Biochemist: Which surface of the target does this minibinder cover? The target is a UBX domain-containing protein from Aspergillus, possibly just one domain of it, and the binder has 86 residues.

Target: MSSRVVIRFKSIEGFRKNNEQVLKIIKDDTGADNFLAQPSYPPAYLPPPLSQEAIDQLKALDDVDVQIIPEDA

Starting design: SQEELDAKVKKIMDEVIAEVQAKNKPILENKSLSAKEMLKKGIKVIDKIFAKYFPRLKSLVPKKEIEAFQNVAYMALNHAVKRANQ

In silico complex, binder last:
């Protein structure tokens, strides 16, 4: 089962610290290294649907927020 | 302080974003361009603008962080080109 999410950084330091790992988790789970990114500083990512395992890994990172997009919204 | 530095960097990065968006808007609206041509032109805009701001940014943040944000700009452009050609 996979879910669509919005991934945000809670701070600029969070982006600086965690961006590489965020992109790695997404690539390892989906194969994608190119997907929708909102061009803000810090950025937000709207990747392809992620497994629950990938979501849990992202949520474990400091200053990373994962918002699950409801399927019927 | 780190908070003042972060605010300064954010202000500069917001200028970068605004300039990239302003310069890429006419490219994305040009119906005579193919998706490949739009992407090629948009990448050149991003590269030029990031090179313009690089001396100011280099003194404030690691080069790796500048490159990471430039990659975000490429990702946003790729999606915008796809939307314009769907």
């Amino acid at each position: 089962m996979s879910s669509r999410v919005v991934i945000r950084f809670k701070s600029i330091e969070g982006f600086r610290k965690n961006n590489e790992q965020v992109l790695k988790i997404i690539k390892d789970d989906t194969g994608a290294d190119n997907f929708l990114a909102q061009p803000s500083y810090p950025p937000a990512y709207l990747p392809p649907p992620l497994s629950q395992e990938a979501i849990d890994q992202l949520k474990a990172l400091d200053d990373v927020d994962v918002q699950i997009i409801p399927e019927d919204a | 302080s780190q908070e003042e530095l972060d605010a300064k960097v954010k202000k500069i990065m917001d200028e970068v974003i605004a300039e990239v968006q302003a310069k890429n808007k006419p490219i994305l609206e040009n119906k005579s361009l193919s998706a490949k041509e739009m992407l090629k032109k948009g990448i050149k805009v991003i590269d030029k603008i990031f090179a313009k701001y690089f001396p100011r940014l280099k003194s404030l943040v690691p080069k790796k962080e500048i490159e990471a944000f430039q990659n975000v700009a490429y990702m946003a452009l790729n999606h915008a080109v796809k939307r314009a050609n769907q």

Structural biologist: It covers a helical patch bearing the target's Ile12, Arg16 and Glu20, and a loop stretch from Asn34 to Tyr45 that includes Pro39 and Tyr41. The binder meets them with its first and third helices. All structures and effects on binding here are computed predictions, not measurements.

Biochemist: Is Ile43Thr with Phe69Met a gain-of-affinity pair?

Structural biologist: Yes, predicted affinity improves, and this variant becomes the working design. Binder position 43, in helix 2, has no steady target contact before or after. In helix 3, Phe69 lies against the target's Ser40 and Tyr41, whereas methionine reaches Phe15 and Tyr41. A flexible chain may fit better between those rings, but neither mutation can be credited alone.

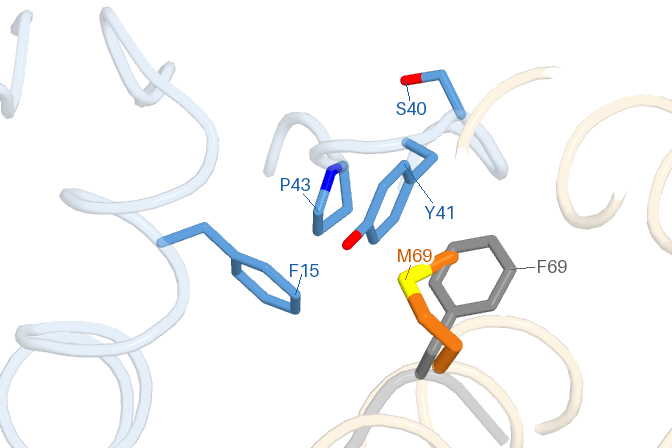
Phe69Met, with the old side chain gray, the new one orange, and the target's Phe15, Ser40, Tyr41 and Pro43 blue. Here and below, any dashes link polar atoms that lie close in one sampled model; some don't hold up in repeat predictions, and the text doesn't count them.

Biochemist: What does Met69Leu do to the strength of the complex?

Structural biologist: It weakens it in the prediction, so methionine stays. Leucine also touches the target's Phe15 and Tyr41, so the contacts don't explain the loss. Its branched shape may suit the space less well.

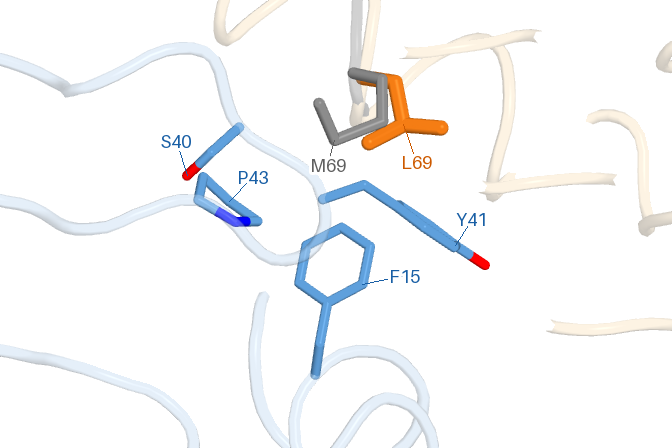
Met69Leu beside the target's Phe15, Ser40, Tyr41 and Pro43.

Biochemist: Quick sanity check on Ile17Ser: gain, loss, or wash?

Structural biologist: A large predicted loss. Ile17, in binder helix 1, rests on the target's Pro39 and Ser40. Serine instead hydrogen-bonds to the Pro39 backbone, and the binder's Ala76 loses its contact with that proline. The polar bond apparently cannot replace nonpolar coverage, so isoleucine stays.

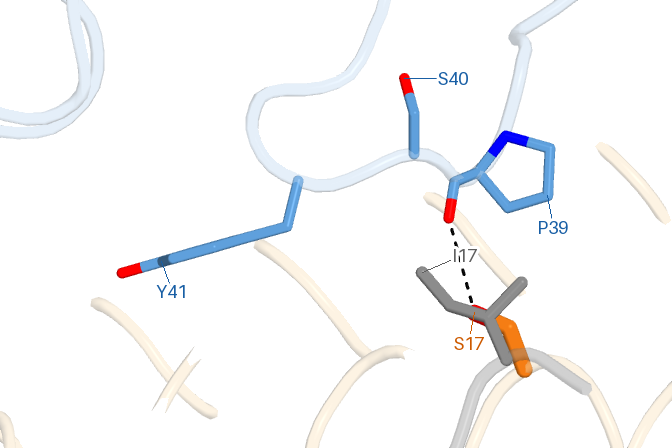
Ile17Ser with the target's Pro39, Ser40 and Tyr41.

Biochemist: Your verdict on Lys10Arg: a help, a hindrance, or neither?

Structural biologist: Neither, really, as modelled, and lysine is kept. From helix 1, both side chains lie along the target's Tyr41 and hydrogen-bond to its backbone. Each offers a long stem ending in a donor, which probably makes them interchangeable.

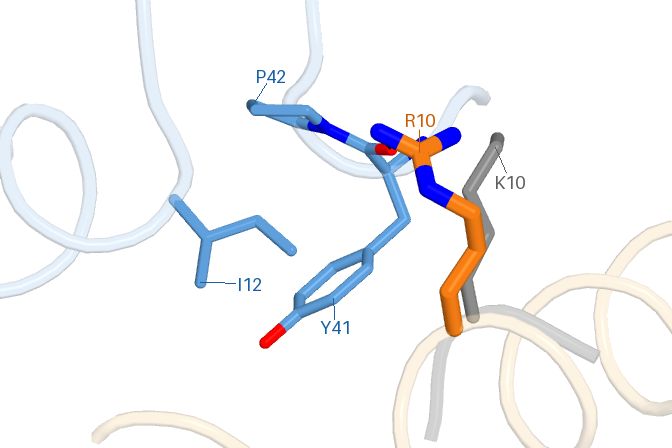
Lys10Arg with the target's Ile12, Tyr41 and Pro42.

Biochemist: Is Ala73Val a gain-of-affinity substitution?

Structural biologist: Yes, computed affinity improves, and valine joins the working design. Neither residue at this helix 3 position touches the target steadily. Elsewhere, the binder's Met69 picks up the target's Pro43 and binder Asp6 pairs with target Arg16, while binder Val72 leaves target Pro39. The benefit may be indirect, with the extra bulk adjusting how the helix sits.

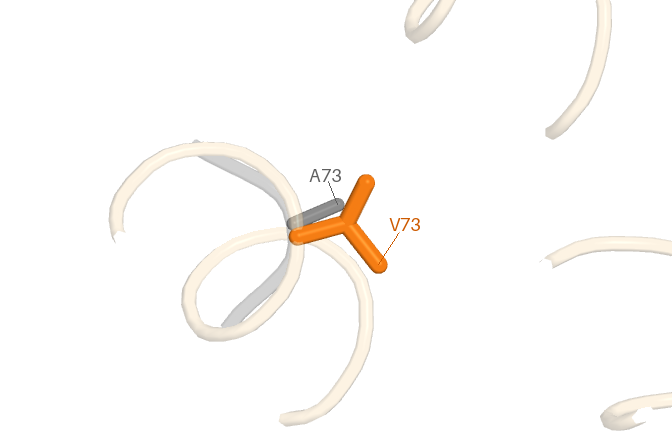
Ala73Val, with no target residue close enough to be drawn.

Biochemist: What does Lys10Asn do to the strength of the complex?

Structural biologist: It is predicted to weaken it greatly, so lysine remains. Asparagine only grazes the target's Tyr41 and loses the backbone hydrogen bond, and the salt bridge from binder Asp6 to target Arg16 goes too. Since arginine is tolerated, reach is the likely issue: asparagine can donate a hydrogen bond, but it is much shorter.

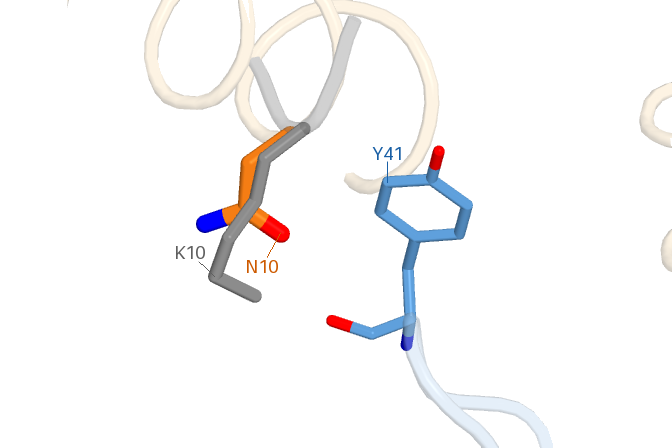
Lys10Asn beside the target's Tyr41.

Biochemist: And Val9Ala: gain, loss, or wash?

Structural biologist: A predicted gain, and it is carried forward. Val9 in helix 1 presses against the target's Tyr41, which alanine hardly reaches. However, new contacts form from binder Lys10 to target Ile12, binder Pro62 to target Arg16, and binder Glu65 to target Phe15. Trimming this side chain may let its neighbours settle closer.

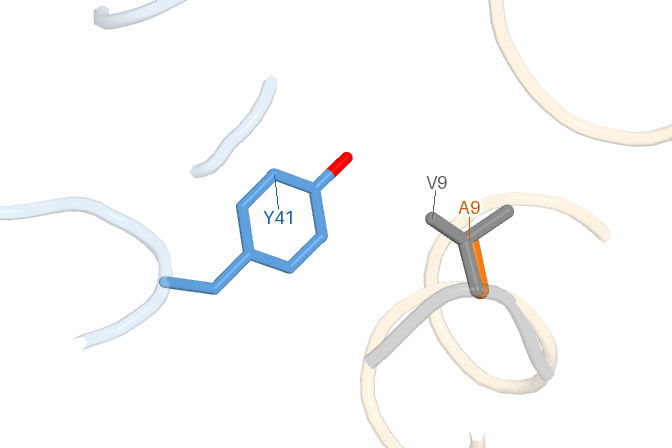
Val9Ala beside the target's Tyr41.

Biochemist: Is Met13Pro a help, a hindrance, or neither for binding?

Structural biologist: A severe hindrance in the prediction, so it is dropped. Met13 sits against the target's Tyr41, but with proline the binder cannot be placed reliably, leaving no new contacts to interpret. Proline lacks the backbone amide hydrogen that a helix needs, so it plausibly disrupts helix 1.

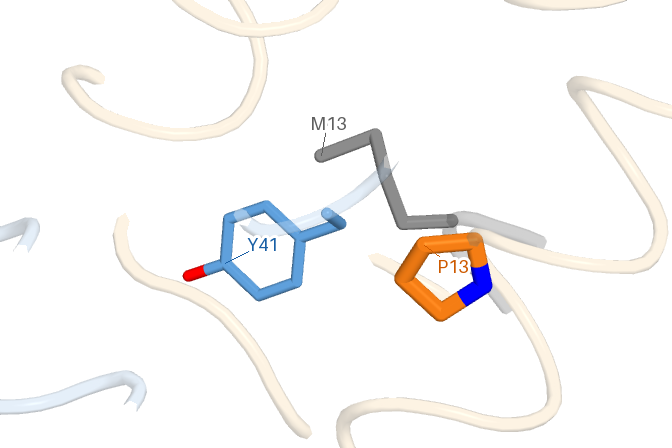
Met13Pro with the target's Tyr41.

Biochemist: Does Lys64Gln raise affinity?

Structural biologist: No, predicted affinity is essentially unchanged, and lysine stays. Lys64 in helix 3 lies against the target's Glu20 and forms a salt bridge with it. Glutamine substitutes a hydrogen bond, while binder Lys10 slips off target Ile12. A neutral polar partner seems sufficient for Glu20.

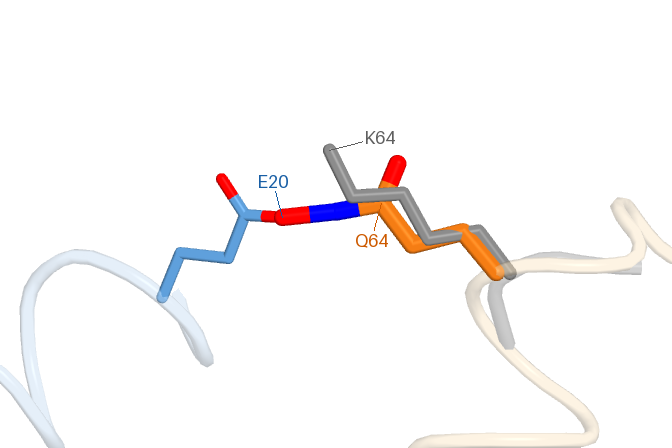
Lys64Gln beside the target's Glu20.

Biochemist: How does Pro62Asp affect the strength of the complex?

Structural biologist: Nothing notable is predicted, so proline remains. This binder loop residue leans on the target's Arg16, whereas aspartate makes no lasting contact. Putting an acid near an arginine does not guarantee a salt bridge.

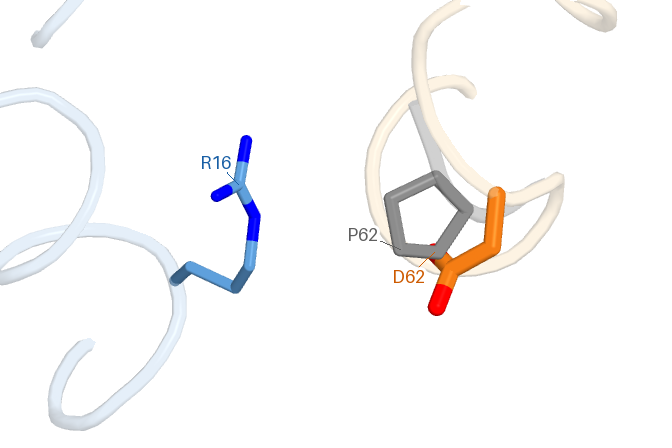
Pro62Asp with the target's Arg16.

Biochemist: Quick check on His79Asn: gain, loss, or wash?

Structural biologist: A wash, as computed, and histidine is retained. Both residues meet the target's Leu36 from helix 3, although binder Lys10 loses target Ile12 in the variant. The contact with Leu36 does not appear to need a ring.

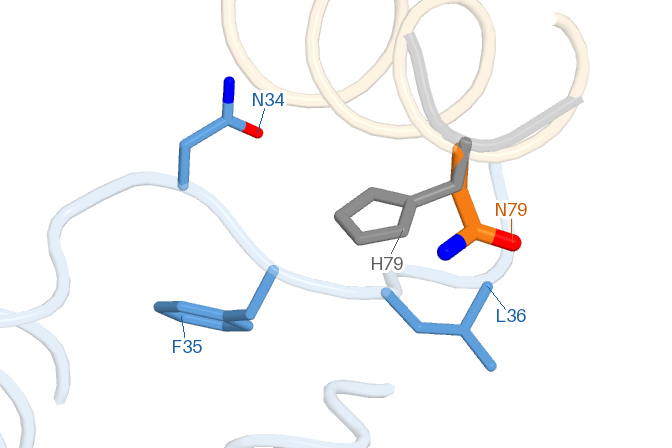
His79Asn with the target's Asn34, Phe35 and Leu36.

Biochemist: What is your verdict on Gln21Phe: help, hindrance, or neither?

Structural biologist: Neither, by the prediction, so glutamine stays. Gln21 in helix 1 just brushes the target's Pro39, and phenylalanine makes fuller contact. Aromatic rings often pair well with proline, but here the added contact brings no evident benefit.

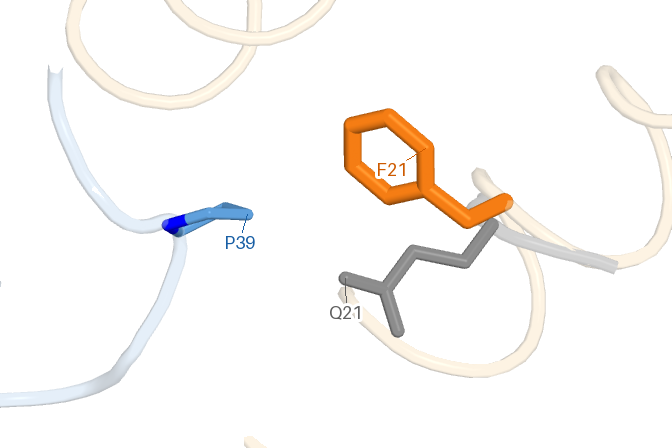
Gln21Phe beside the target's Pro39.

Biochemist: Is Val73Ile a gain-of-affinity substitution?

Structural biologist: No, modelled affinity is about the same, and valine is kept. In the working design Val73 now skims the target's Pro39, and isoleucine does no more, while binder Lys10 loses target Ile12. Either branched residue seems to provide enough bulk.

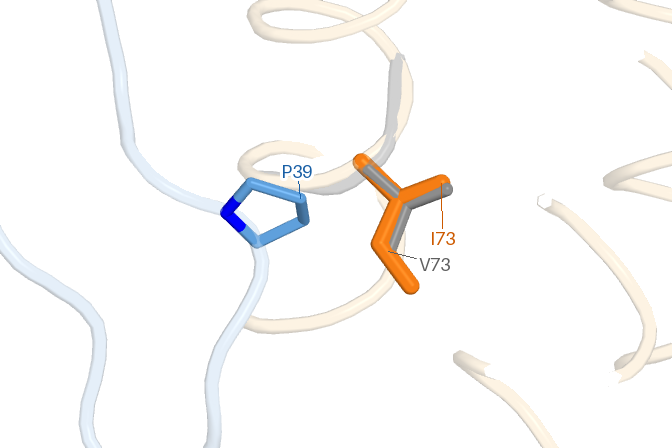
Val73Ile beside the target's Pro39.

Biochemist: What does Ala84Leu do to the strength of the complex?

Structural biologist: Nothing notable in the prediction, so alanine stays. Near the end of helix 3, neither side chain holds a contact with the target, so the larger one presumably has nothing there to cover.

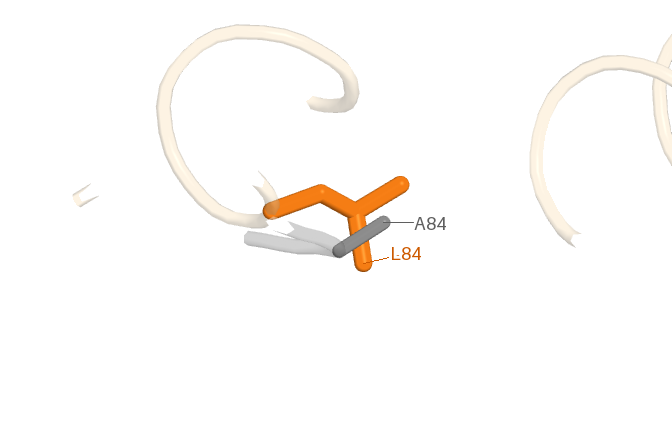
Ala84Leu, with no target residue near enough to be drawn.

Biochemist: Pro62Gly, then: gain, loss, or wash?

Structural biologist: A predicted wash, leaving the working design as it is. Glycine gives up the contact with the target's Arg16, just as aspartate does. Together they suggest that neither this contact nor proline's rigidity matters much in the binder's loop.

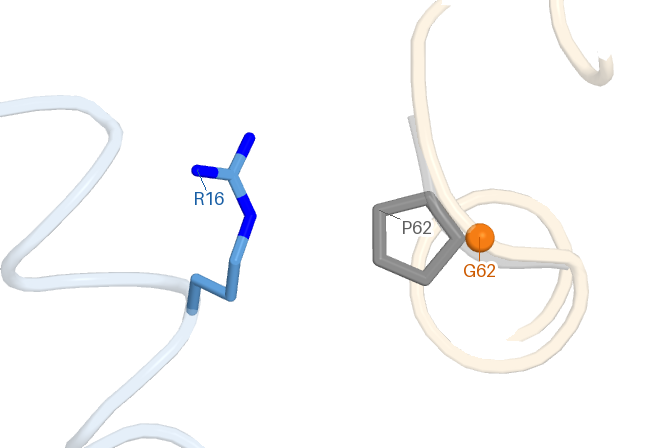
Pro62Gly with the target's Arg16.

Biochemist: Would you call Met13Ala with Met75Ser a help, a hindrance, or neither?

Structural biologist: A major hindrance to predicted binding, so both methionines stay. Ala13 still touches the target's Tyr41, but the binder's Lys10 and Glu65 no longer pack against it. In helix 3, Met75 covers the target's Phe35 and Ala37, whereas serine hydrogen-bonds to Asn34. Binder Val72 also gains target Ala37 and Pro39. Lost nonpolar bulk is a plausible cause, though the blame cannot be divided between the mutations.

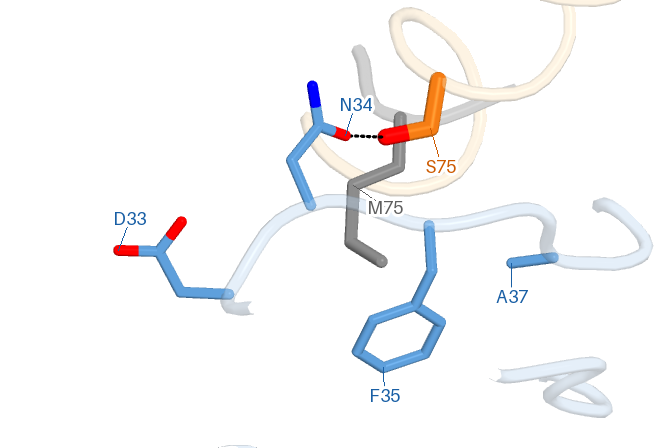
Met75Ser with the target's Asp33, Asn34, Phe35 and Ala37.

Biochemist: Does Lys10Tyr with Val72Leu improve affinity?

Structural biologist: No, predicted affinity falls sharply, and neither is kept. In the working design, Lys10 touches the target's Ile12 and Tyr41 and bonds to the Tyr41 backbone, while binder Val72 rests on the target's Pro43 and Tyr45. The variant has no trustworthy bound arrangement. Tyrosine might forfeit the hydrogen bond, or leucine might crowd the target's loop, but the effects cannot be separated.

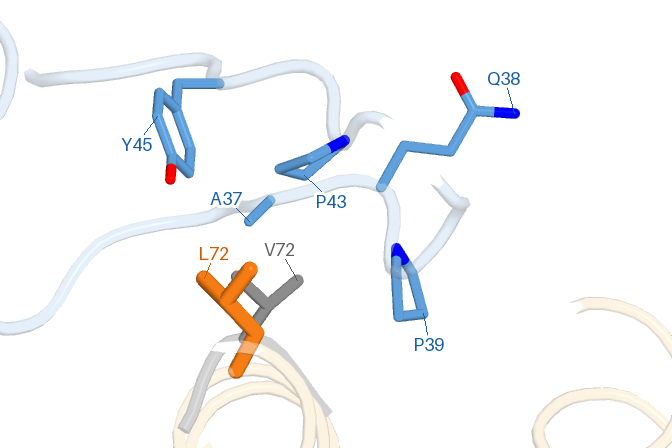
Val72Leu with the target's Ala37, Gln38, Pro39, Pro43 and Tyr45.

Biochemist: Which design comes out best overall?

Structural biologist: The one carrying Val9Ala, Ile43Thr, Phe69Met and Ala73Val. It is predicted to bind far better than the starting design, and its interface is modelled with confidence.

Final design: SQEELDAKAKKIMDEVIAEVQAKNKPILENKSLSAKEMLKKGTKVIDKIFAKYFPRLKSLVPKKEIEAMQNVVYMALNHAVKRANQ

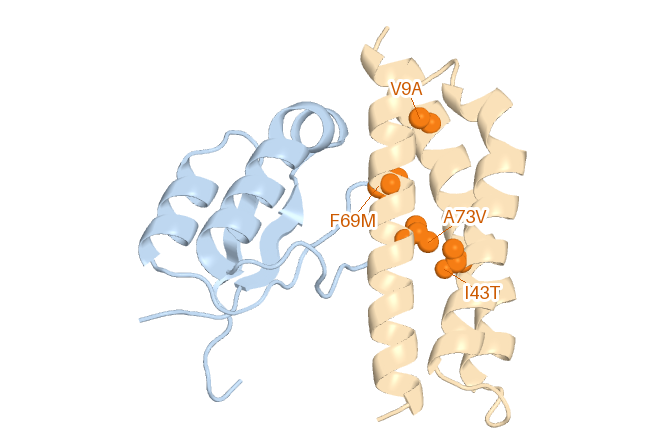
The whole final complex, with the target pale blue, the binder pale orange, and side chains that differ from the start as orange spheres.

Biochemist: So what does this target want from a binder?

Structural biologist: The predictions favor a close fit around the target's Tyr41 and nonpolar coverage of the loop that carries it. On binder helix 1, that means a long donor at position 10, lysine or arginine, to reach the Tyr41 backbone, and a hydrophobic residue such as isoleucine at 17 over the target's Pro39. Binder Met13 lies against Tyr41, while position 9 does better with alanine than with valine.

On binder helix 3, they favor methionine over leucine at 69, among the target's Phe15, Tyr41 and Pro43, and valine or isoleucine at 73. The binder's Val72, Met75 and Ala76 cover more of the target's loop, and binder Asp6 and Glu65 pair with target Arg16, though no variant isolates their contributions. Binder positions 21, 62, 64, 79 and 84 tolerate the substitutions tried without gaining from them.

The predictions argue against short polar residues at binder positions 10 and 17, and against proline at 13 within the helix. They also disfavor shrinking Met13 and Met75 together, and combining tyrosine at 10 with leucine at 72. Along the target's loop, they favor keeping nonpolar contact over trading it for a serine's hydrogen bond.